# Fitting a minibinder to a DUF4440 domain

A protein surface that mixes oily and polar groups poses an awkward problem. Covering the oily parts releases water, which is favorable, but each polar group buried along the way needs a new hydrogen-bond partner. Our target, a DUF4440 domain-containing protein from Trichococcus ilyis, offers such a surface, built largely from strands.

Target sequence: MILQVYRKYHEYMVEKNTLALSVLLDDAFELVHMTGYAQTKNEWLDQIDAEAMRYYSSAEKDVTVSGRNDTATITGRNLVDARINGYRNTWRLQLEMEFLKRNGIWTIIYATASAY

Starting binder, 92 residues: MEYVSEEEYEKRFKVEFRAKLEEDTYLNVWIDKETGEPGFAIEYVKNGNESLYAVFSLDQKDELYKYLKKIGQDLLHFVYIIMAVEKYRKER

Co-folded model of the target and the binder:
């Protein structure tokens, strides 16, 4: 179920488990920020490994699920304690995630990050 | 940080990007016309008239971050703006 995938995404990024994250993410995944700055899958995972993006906790505040058949969207709002580009804060992170089911497996194909 | 009038700002800098922070307040990314170096400014627009600019060089990014935090701005997307500018400088 995609809600479990959303929660694992947050769990794995906090754990720095980039191998597990890679399994959740489509090979063409991008994380696009409201400013237009985009990180490819490999770029984002490399930045986690290098601790340029370091996540300490993620507390779920509001999650909305929609979709049908083989496509789905989650809009999730979390409080994320993280050091991003050297700046440590508790960030009000909104993620709008698009999911695709292929061969019985749900993956995240795209995410948009914004503040709430 | 230095405060710069609109006349002086327009003379010195080419604005590459402008993001609204709140009513009458903007974050600008500029390129210094003389040196080609990128940097930032907080633009304060007064009654739709002449703007005043608080100018930060790229080397003052930590000062900019602290300033935005002090005035209560939401910092998430601006951290990504700073990251993008640093990538631009490295690729020059």

All structures and outcomes here come from computation, and none has been measured in an experiment.

The binder meets the target mainly through helix 3, with help from helix 2. In each round, a script makes a few swaps in the parent, the best design so far, and the variant is compared with that parent.

## Round 1: F17S+E50T+I82V

What comes of trimming side chains in strand 2, strand 5 and helix 3?

Prediction: The variant is expected to be a stronger binder, and it becomes the parent. Binder positions 17 and 50 have no lasting target contact before or after. I82 grazes the target's N85 and Y87, while the shorter valine grazes only N85. These contacts do not explain the gain.

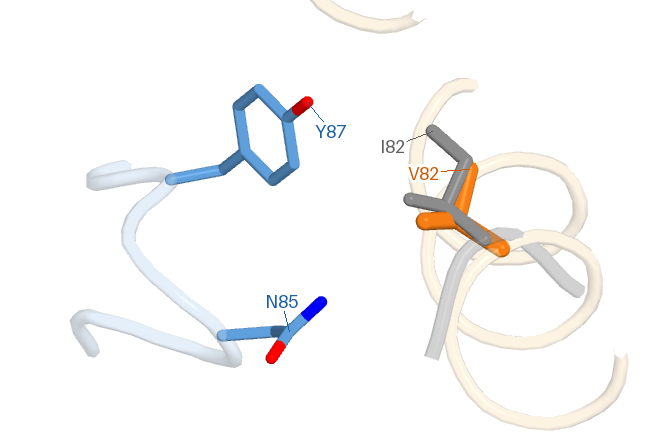
I82V beside target N85 and Y87, with the old side chain in gray, the new one in orange and target residues in blue. In every panel, a dashed line is a polar contact in that particular model; the discussion ignores those that don't recur across predictions.

## Round 2: K61H+I81V

How does the binder fare with a histidine in helix 2 and a smaller residue in helix 3?

Prediction: Binding is predicted to be far weaker, with no reliable placement on the target. In the parent, K61 brushes target N85 and Y87, and I81 rests on target T35. Histidine is shorter than lysine and usually neutral, while valine offers less surface than isoleucine. Either change could be responsible.

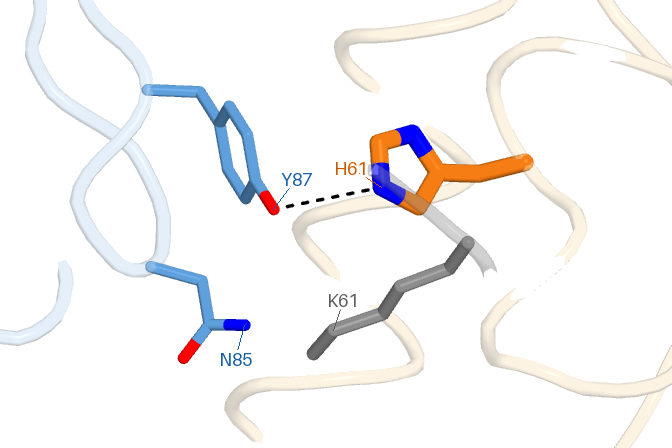
K61H with target N85 and Y87.

## Round 3: D62N+L76V+I81F

What follows from neutralizing an aspartate and resizing two oily side chains?

Prediction: These swaps are predicted to impair binding severely, leaving the bound arrangement uncertain. The parent's D62 hydrogen-bonds to target Y87, L76 lies against target W91 and A115, and I81 meets target T35. Asparagine is a poorer hydrogen-bond acceptor, valine has less reach and phenylalanine needs more room, so each is a suspect.

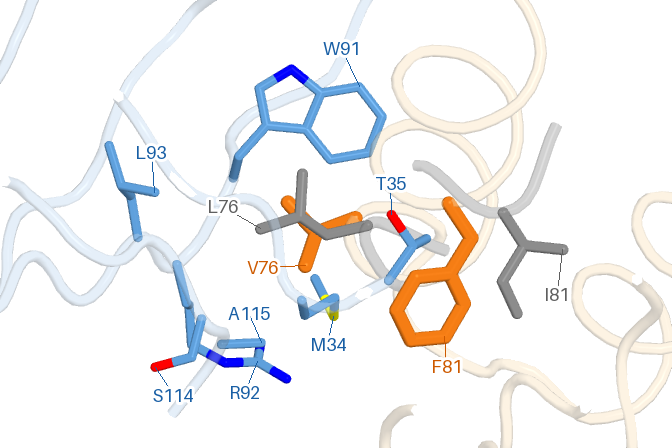
L76V and I81F with target residues including T35, W91 and A115.

## Round 4: K61L+L76A

What if helix 2 gains a leucine while helix 3 gives one up?

Prediction: A much weaker binder is expected, and no trustworthy complex emerges. Alanine probably cannot span the distance that L76 covers to target W91 and A115. Leucine at 61 also removes a charge near the target's polar N85, so the blame may be shared.

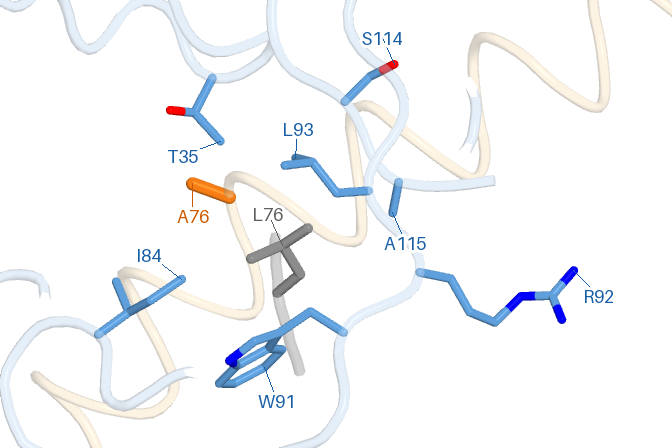
L76A, laid onto the parent's pose, with target residues including W91, L93 and A115.

## Round 5: V79I+A84L

What does extra hydrophobic bulk do on helix 3?

Prediction: Predicted binding is far weaker, and the binder finds no convincing position. The parent's V79 nestles among target I84, Y87 and W91, while its A84 sits against target Y37. Added carbon helps only where there is space, and one or both sites may already be full.

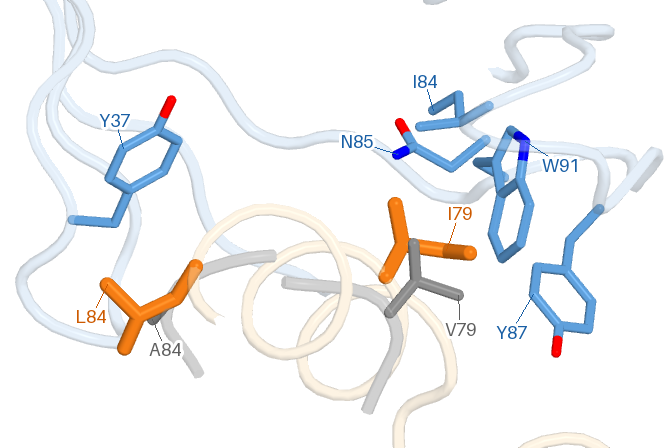
V79I and A84L with target Y37, I84, N85, Y87 and W91.

## Round 6: I42V+L75P+Y80F

How do a smaller strand 4 residue, a proline and a lost hydroxyl combine?

Prediction: The combination is predicted to impair binding. Binder position 42 stays off the interface, and P75 meets target W91 as leucine did. F80 keeps the tyrosine's contacts with target H33 and I84 and adds Y37, while binder F78 gains target Y87. Contacts alone do not explain the loss. Proline may strain the helix, or the hydroxyl may matter.

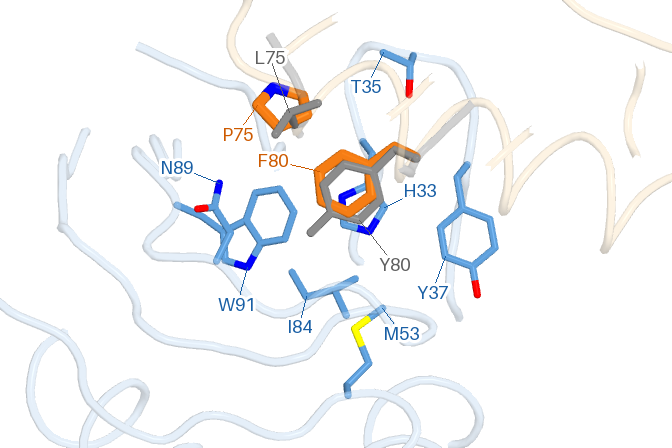
Y80F and L75P with target residues including H33, Y37, I84 and W91.

## Round 7: Y65D+L75F+K87F

What happens when helix 2 loses an aromatic ring and helix 3 gains two?

Prediction: The variant is expected to be a far weaker binder, with no dependable docked structure. Aspartate removes the ring that binder Y65 lays against target Y87, and phenylalanine at 75 may crowd target W91. The binder's K87 lightly touches target Y37, A38 and E43, so replacing it could also forfeit an attraction to that glutamate.

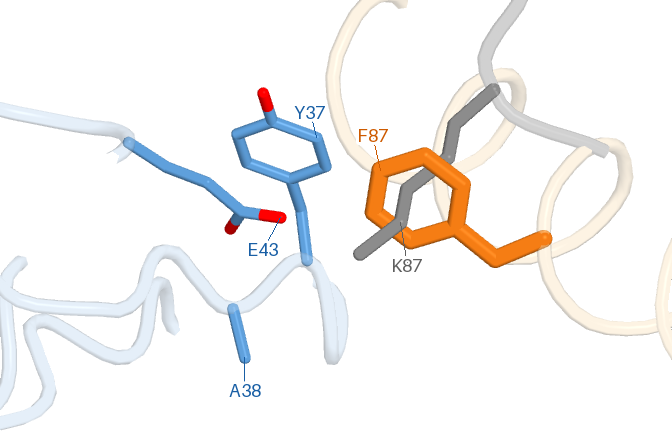
Binder swap K87F, laid onto the parent's pose, with target Y37, A38 and E43.

## Round 8: Y65Q+Y80T+V82I

What is the effect of trading two tyrosines for smaller polar residues and restoring isoleucine at 82?

Prediction: Predicted binding is much weaker, and the complex is left undefined. The parent uses Y65 against target Y87, and Y80 against target H33 and I84. Glutamine and threonine lack those broad, flat faces. The starting design accommodates I82 near target N85, so the missing rings are the likelier cause.

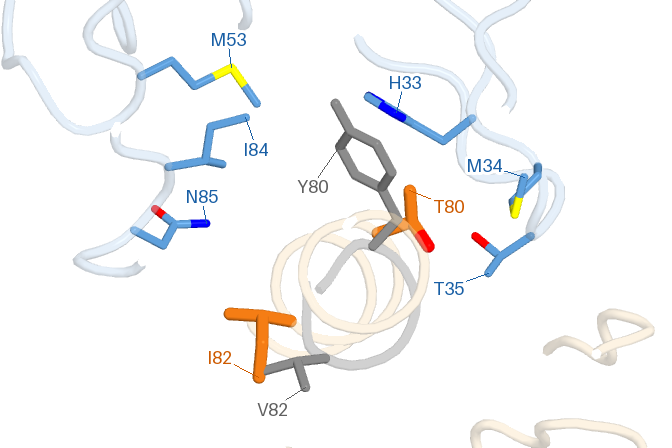
Y80T and V82I with target residues including H33, I84 and N85.

## Round 9: H77S+R89L

How does helix 3 respond to a serine for histidine and a leucine for arginine?

Prediction: The pair is predicted to improve binding, and both swaps pass into the new parent. H77 only skims target T35, whereas S77 skims H33 as well. Next door, binder L76 now also presses against H33, so the smaller serine may let the helix settle closer. Position 89 holds no steady contact either way, though it could contribute indirectly.

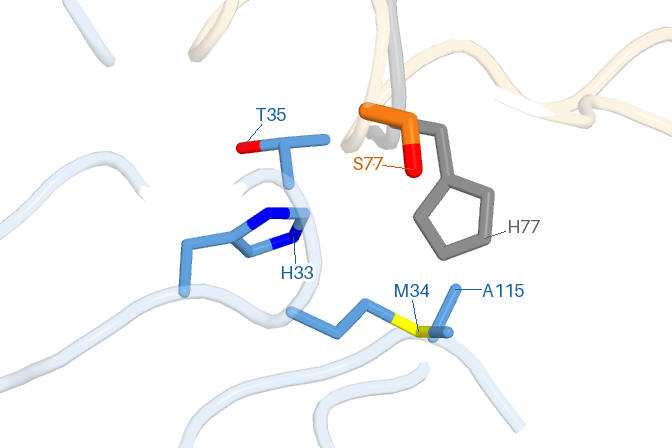
H77S with target H33, M34, T35 and A115.

## Round 10: K70E+Y80A

What results from reversing a charge in helix 2 and cutting a tyrosine back to alanine?

Prediction: Binding is predicted to be far weaker. Binder position 70 makes no sustained contact with either charge. Y80 in this parent spans target H33, Y37 and M53, but alanine retains only H33. The lost coverage is the most direct explanation, although the charge reversal is not tested alone.

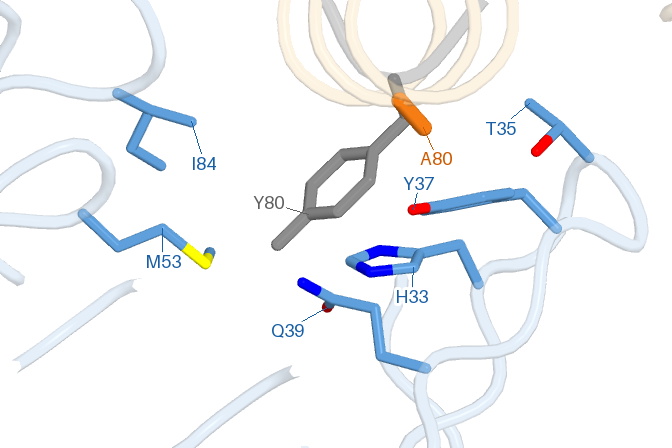
Y80A with target residues including H33, Y37 and M53.

## Round 11: A19T+Y80A+I81A

What about two alanines in helix 3 together with a threonine in strand 2?

Prediction: This variant is expected to be a weaker binder. A80 trades target H33, Y37 and M53 for T35, which A81 now only grazes. Binder L76 leaves H33 and picks up M34 and S114, and binder M83 loses N85. Meanwhile T19 reaches target M34 and F78 meets target Y87. The interface seems to shift, with new contacts that do not repay the losses.

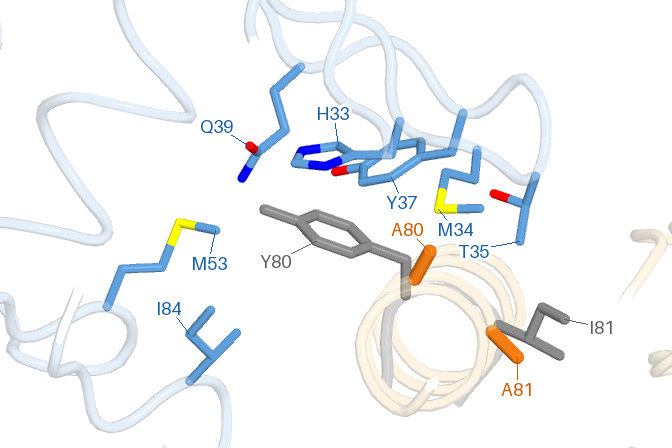
Y80A and I81A with target residues including H33, T35, Y37 and M53.

## Round 12: D62E+Y80F+E86D

How do three chemically conservative swaps play out?

Prediction: Together they are predicted to impair binding sharply. Binder E62 keeps the hydrogen bond to target Y87 and also leans on it, D86 still bonds to target N85, and F80 covers target H33, Y37 and M53. Binder F78 gains Y87, while L76 loses H33. So little changes that the size of the drop is unexplained. The altered reach of the acids or the absent hydroxyl may matter.

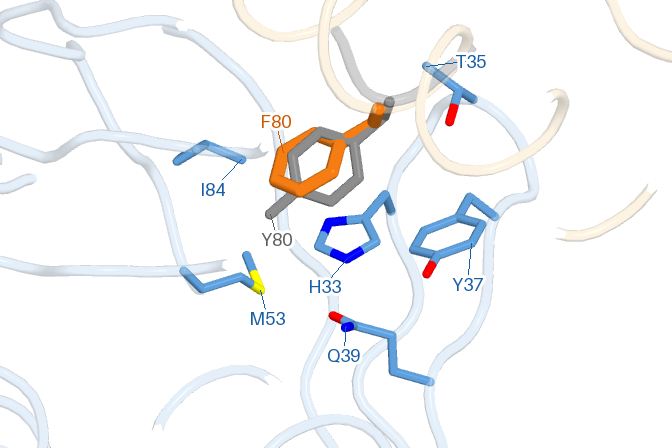
Y80F with target residues including H33, Y37 and M53.

## Round 13: Y65F+L76E+A84D

What do two new acids in helix 3 and a phenylalanine in helix 2 bring?

Prediction: Much weaker binding is predicted. Binder F65 still meets target Y87, D84 still meets target Y37, and Y80 adds target T35 and I84. E76 stays on target W91 and hydrogen-bonds to the backbone of A115, but loses leucine's packing with H33 and A115. Stripping water from the new charges probably costs more than that bond returns.

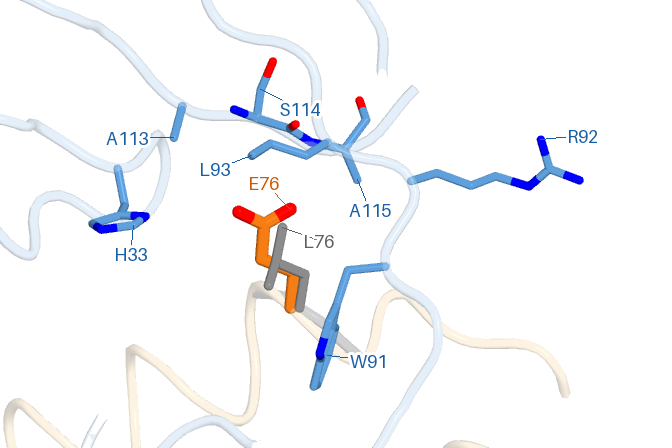
L76E with target residues including H33, W91 and A115.

## Round 14: L75F+V82N

How does helix 3 take to one larger ring and one polar amide?

Prediction: The design is expected to be a much weaker binder, and its placement is unreliable. The parent's L75 rests on target W91, and V82 just reaches target N85. As in round 7, a rigid phenylalanine may fit poorly beside the tryptophan, but asparagine could also destabilize the helix.

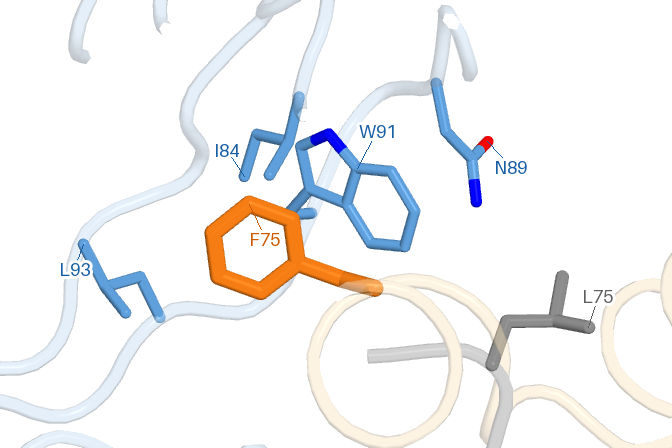
L75F, laid onto the parent's pose, with target I84, N89, W91 and L93.

## Round 15: L76K+Y80N

What happens with lysine and asparagine one helical turn apart?

Prediction: Predicted binding is far weaker, with no credible bound structure. Between them, the parent's L76 and Y80 cover target H33, Y37, M53, W91 and A115. A charged amine and a small amide are likely poor substitutes on this largely nonpolar patch.

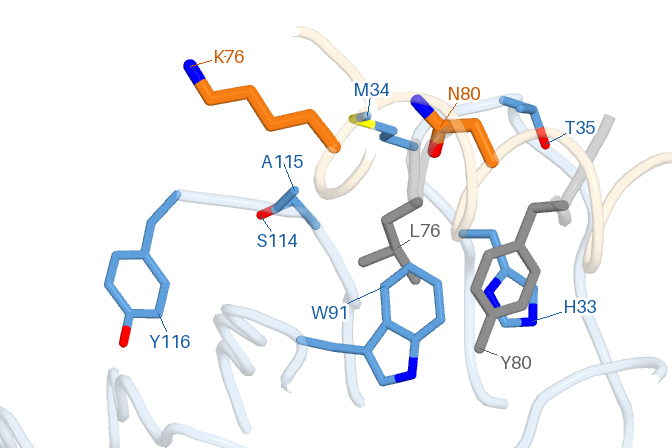
L76K and Y80N with target residues including H33, W91 and A115.

## Round 16: A19T+S57P+I71R

What comes of changing strand 2, a loop and helix 2 together?

Prediction: Predicted binding is stronger, and this variant takes over as parent. None of these binder positions has a persistent target contact before or after, not even T19, which reaches target M34 in round 11. Threonine suits strands, proline stiffens loops and arginine suits exposed helices, so a steadier fold is plausible, but the contacts offer no explanation.

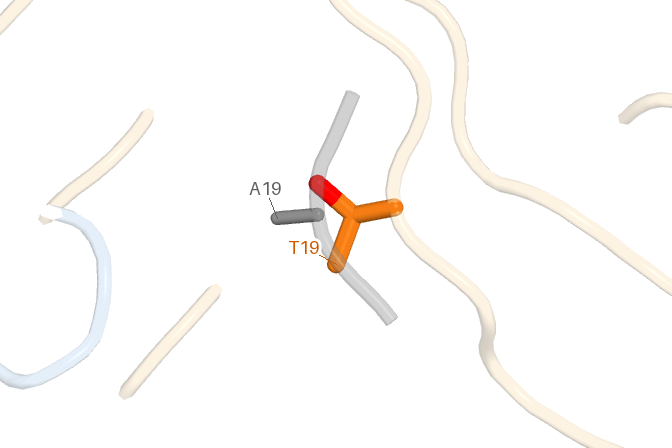
A19T, with no target residue close enough to be drawn.

## Round 17: A84V+K87Y

How do a branched side chain and a new tyrosine fare in helix 3?

Prediction: They are predicted to impair binding greatly, and no well-defined complex forms. The parent's A84 lightly touches target Y37, and its K87 brushes target Y37, A38 and E43. Valine may crowd the aromatic ring, while tyrosine removes a positive charge near the glutamate. Their effects cannot be separated.

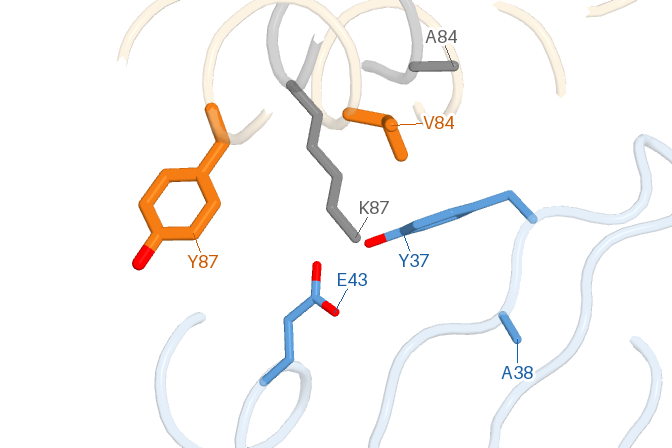
Binder swaps K87Y and A84V with target Y37, A38 and E43.

## The final design

The best design comes from round 16 and carries F17S+A19T+E50T+S57P+I71R+H77S+I82V+R89L. It is expected to be a far stronger binder than the start, and its interface is modelled with confidence.

Final sequence: MEYVSEEEYEKRFKVESRTKLEEDTYLNVWIDKETGEPGFAIEYVKNGNTSLYAVFPLDQKDELYKYLKKRGQDLLSFVYIVMAVEKYLKER

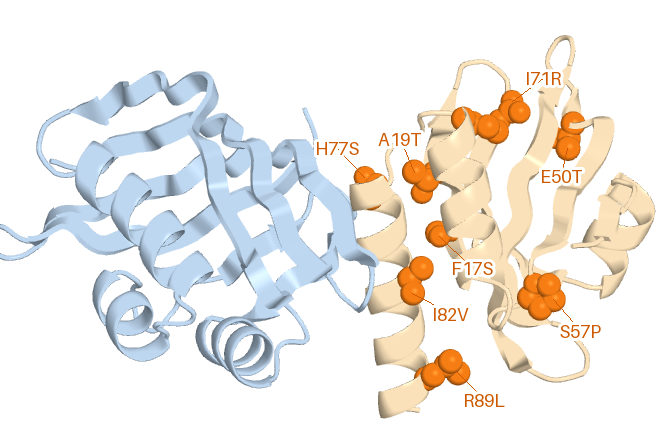
The final complex, with the target in pale blue, the binder in pale orange and side chains that differ from the start as orange spheres.

## What this target wants

The predictions favor a closely fitted, hydrophobic face on the binder's helix 3. Aliphatic L75 and V79 cover target W91, with V79 also meeting I84 and Y87, and I81 rests on target T35. Binder L76 spans target H33, W91 and A115, while Y80 and M83 cover Y37 and M53. Every variant that replaces L76 or Y80 has weaker predicted binding, even with phenylalanine at 80.

Around that core, the favored design keeps an aromatic Y65 against target Y87, with D62 hydrogen-bonding to the same tyrosine and E86 to target N85. It also retains lysines at binder positions 61 and 87, and small residues at 77 and 84.

Because swaps always come in groups, these preferences are inferences. The predictions argue against shrinking or charging the core, adding bulk at binder positions 75, 79 or 84, and assuming that a conservative swap is harmless. They favor leaving the main contact residues intact and making changes at the edge of the interface or away from it.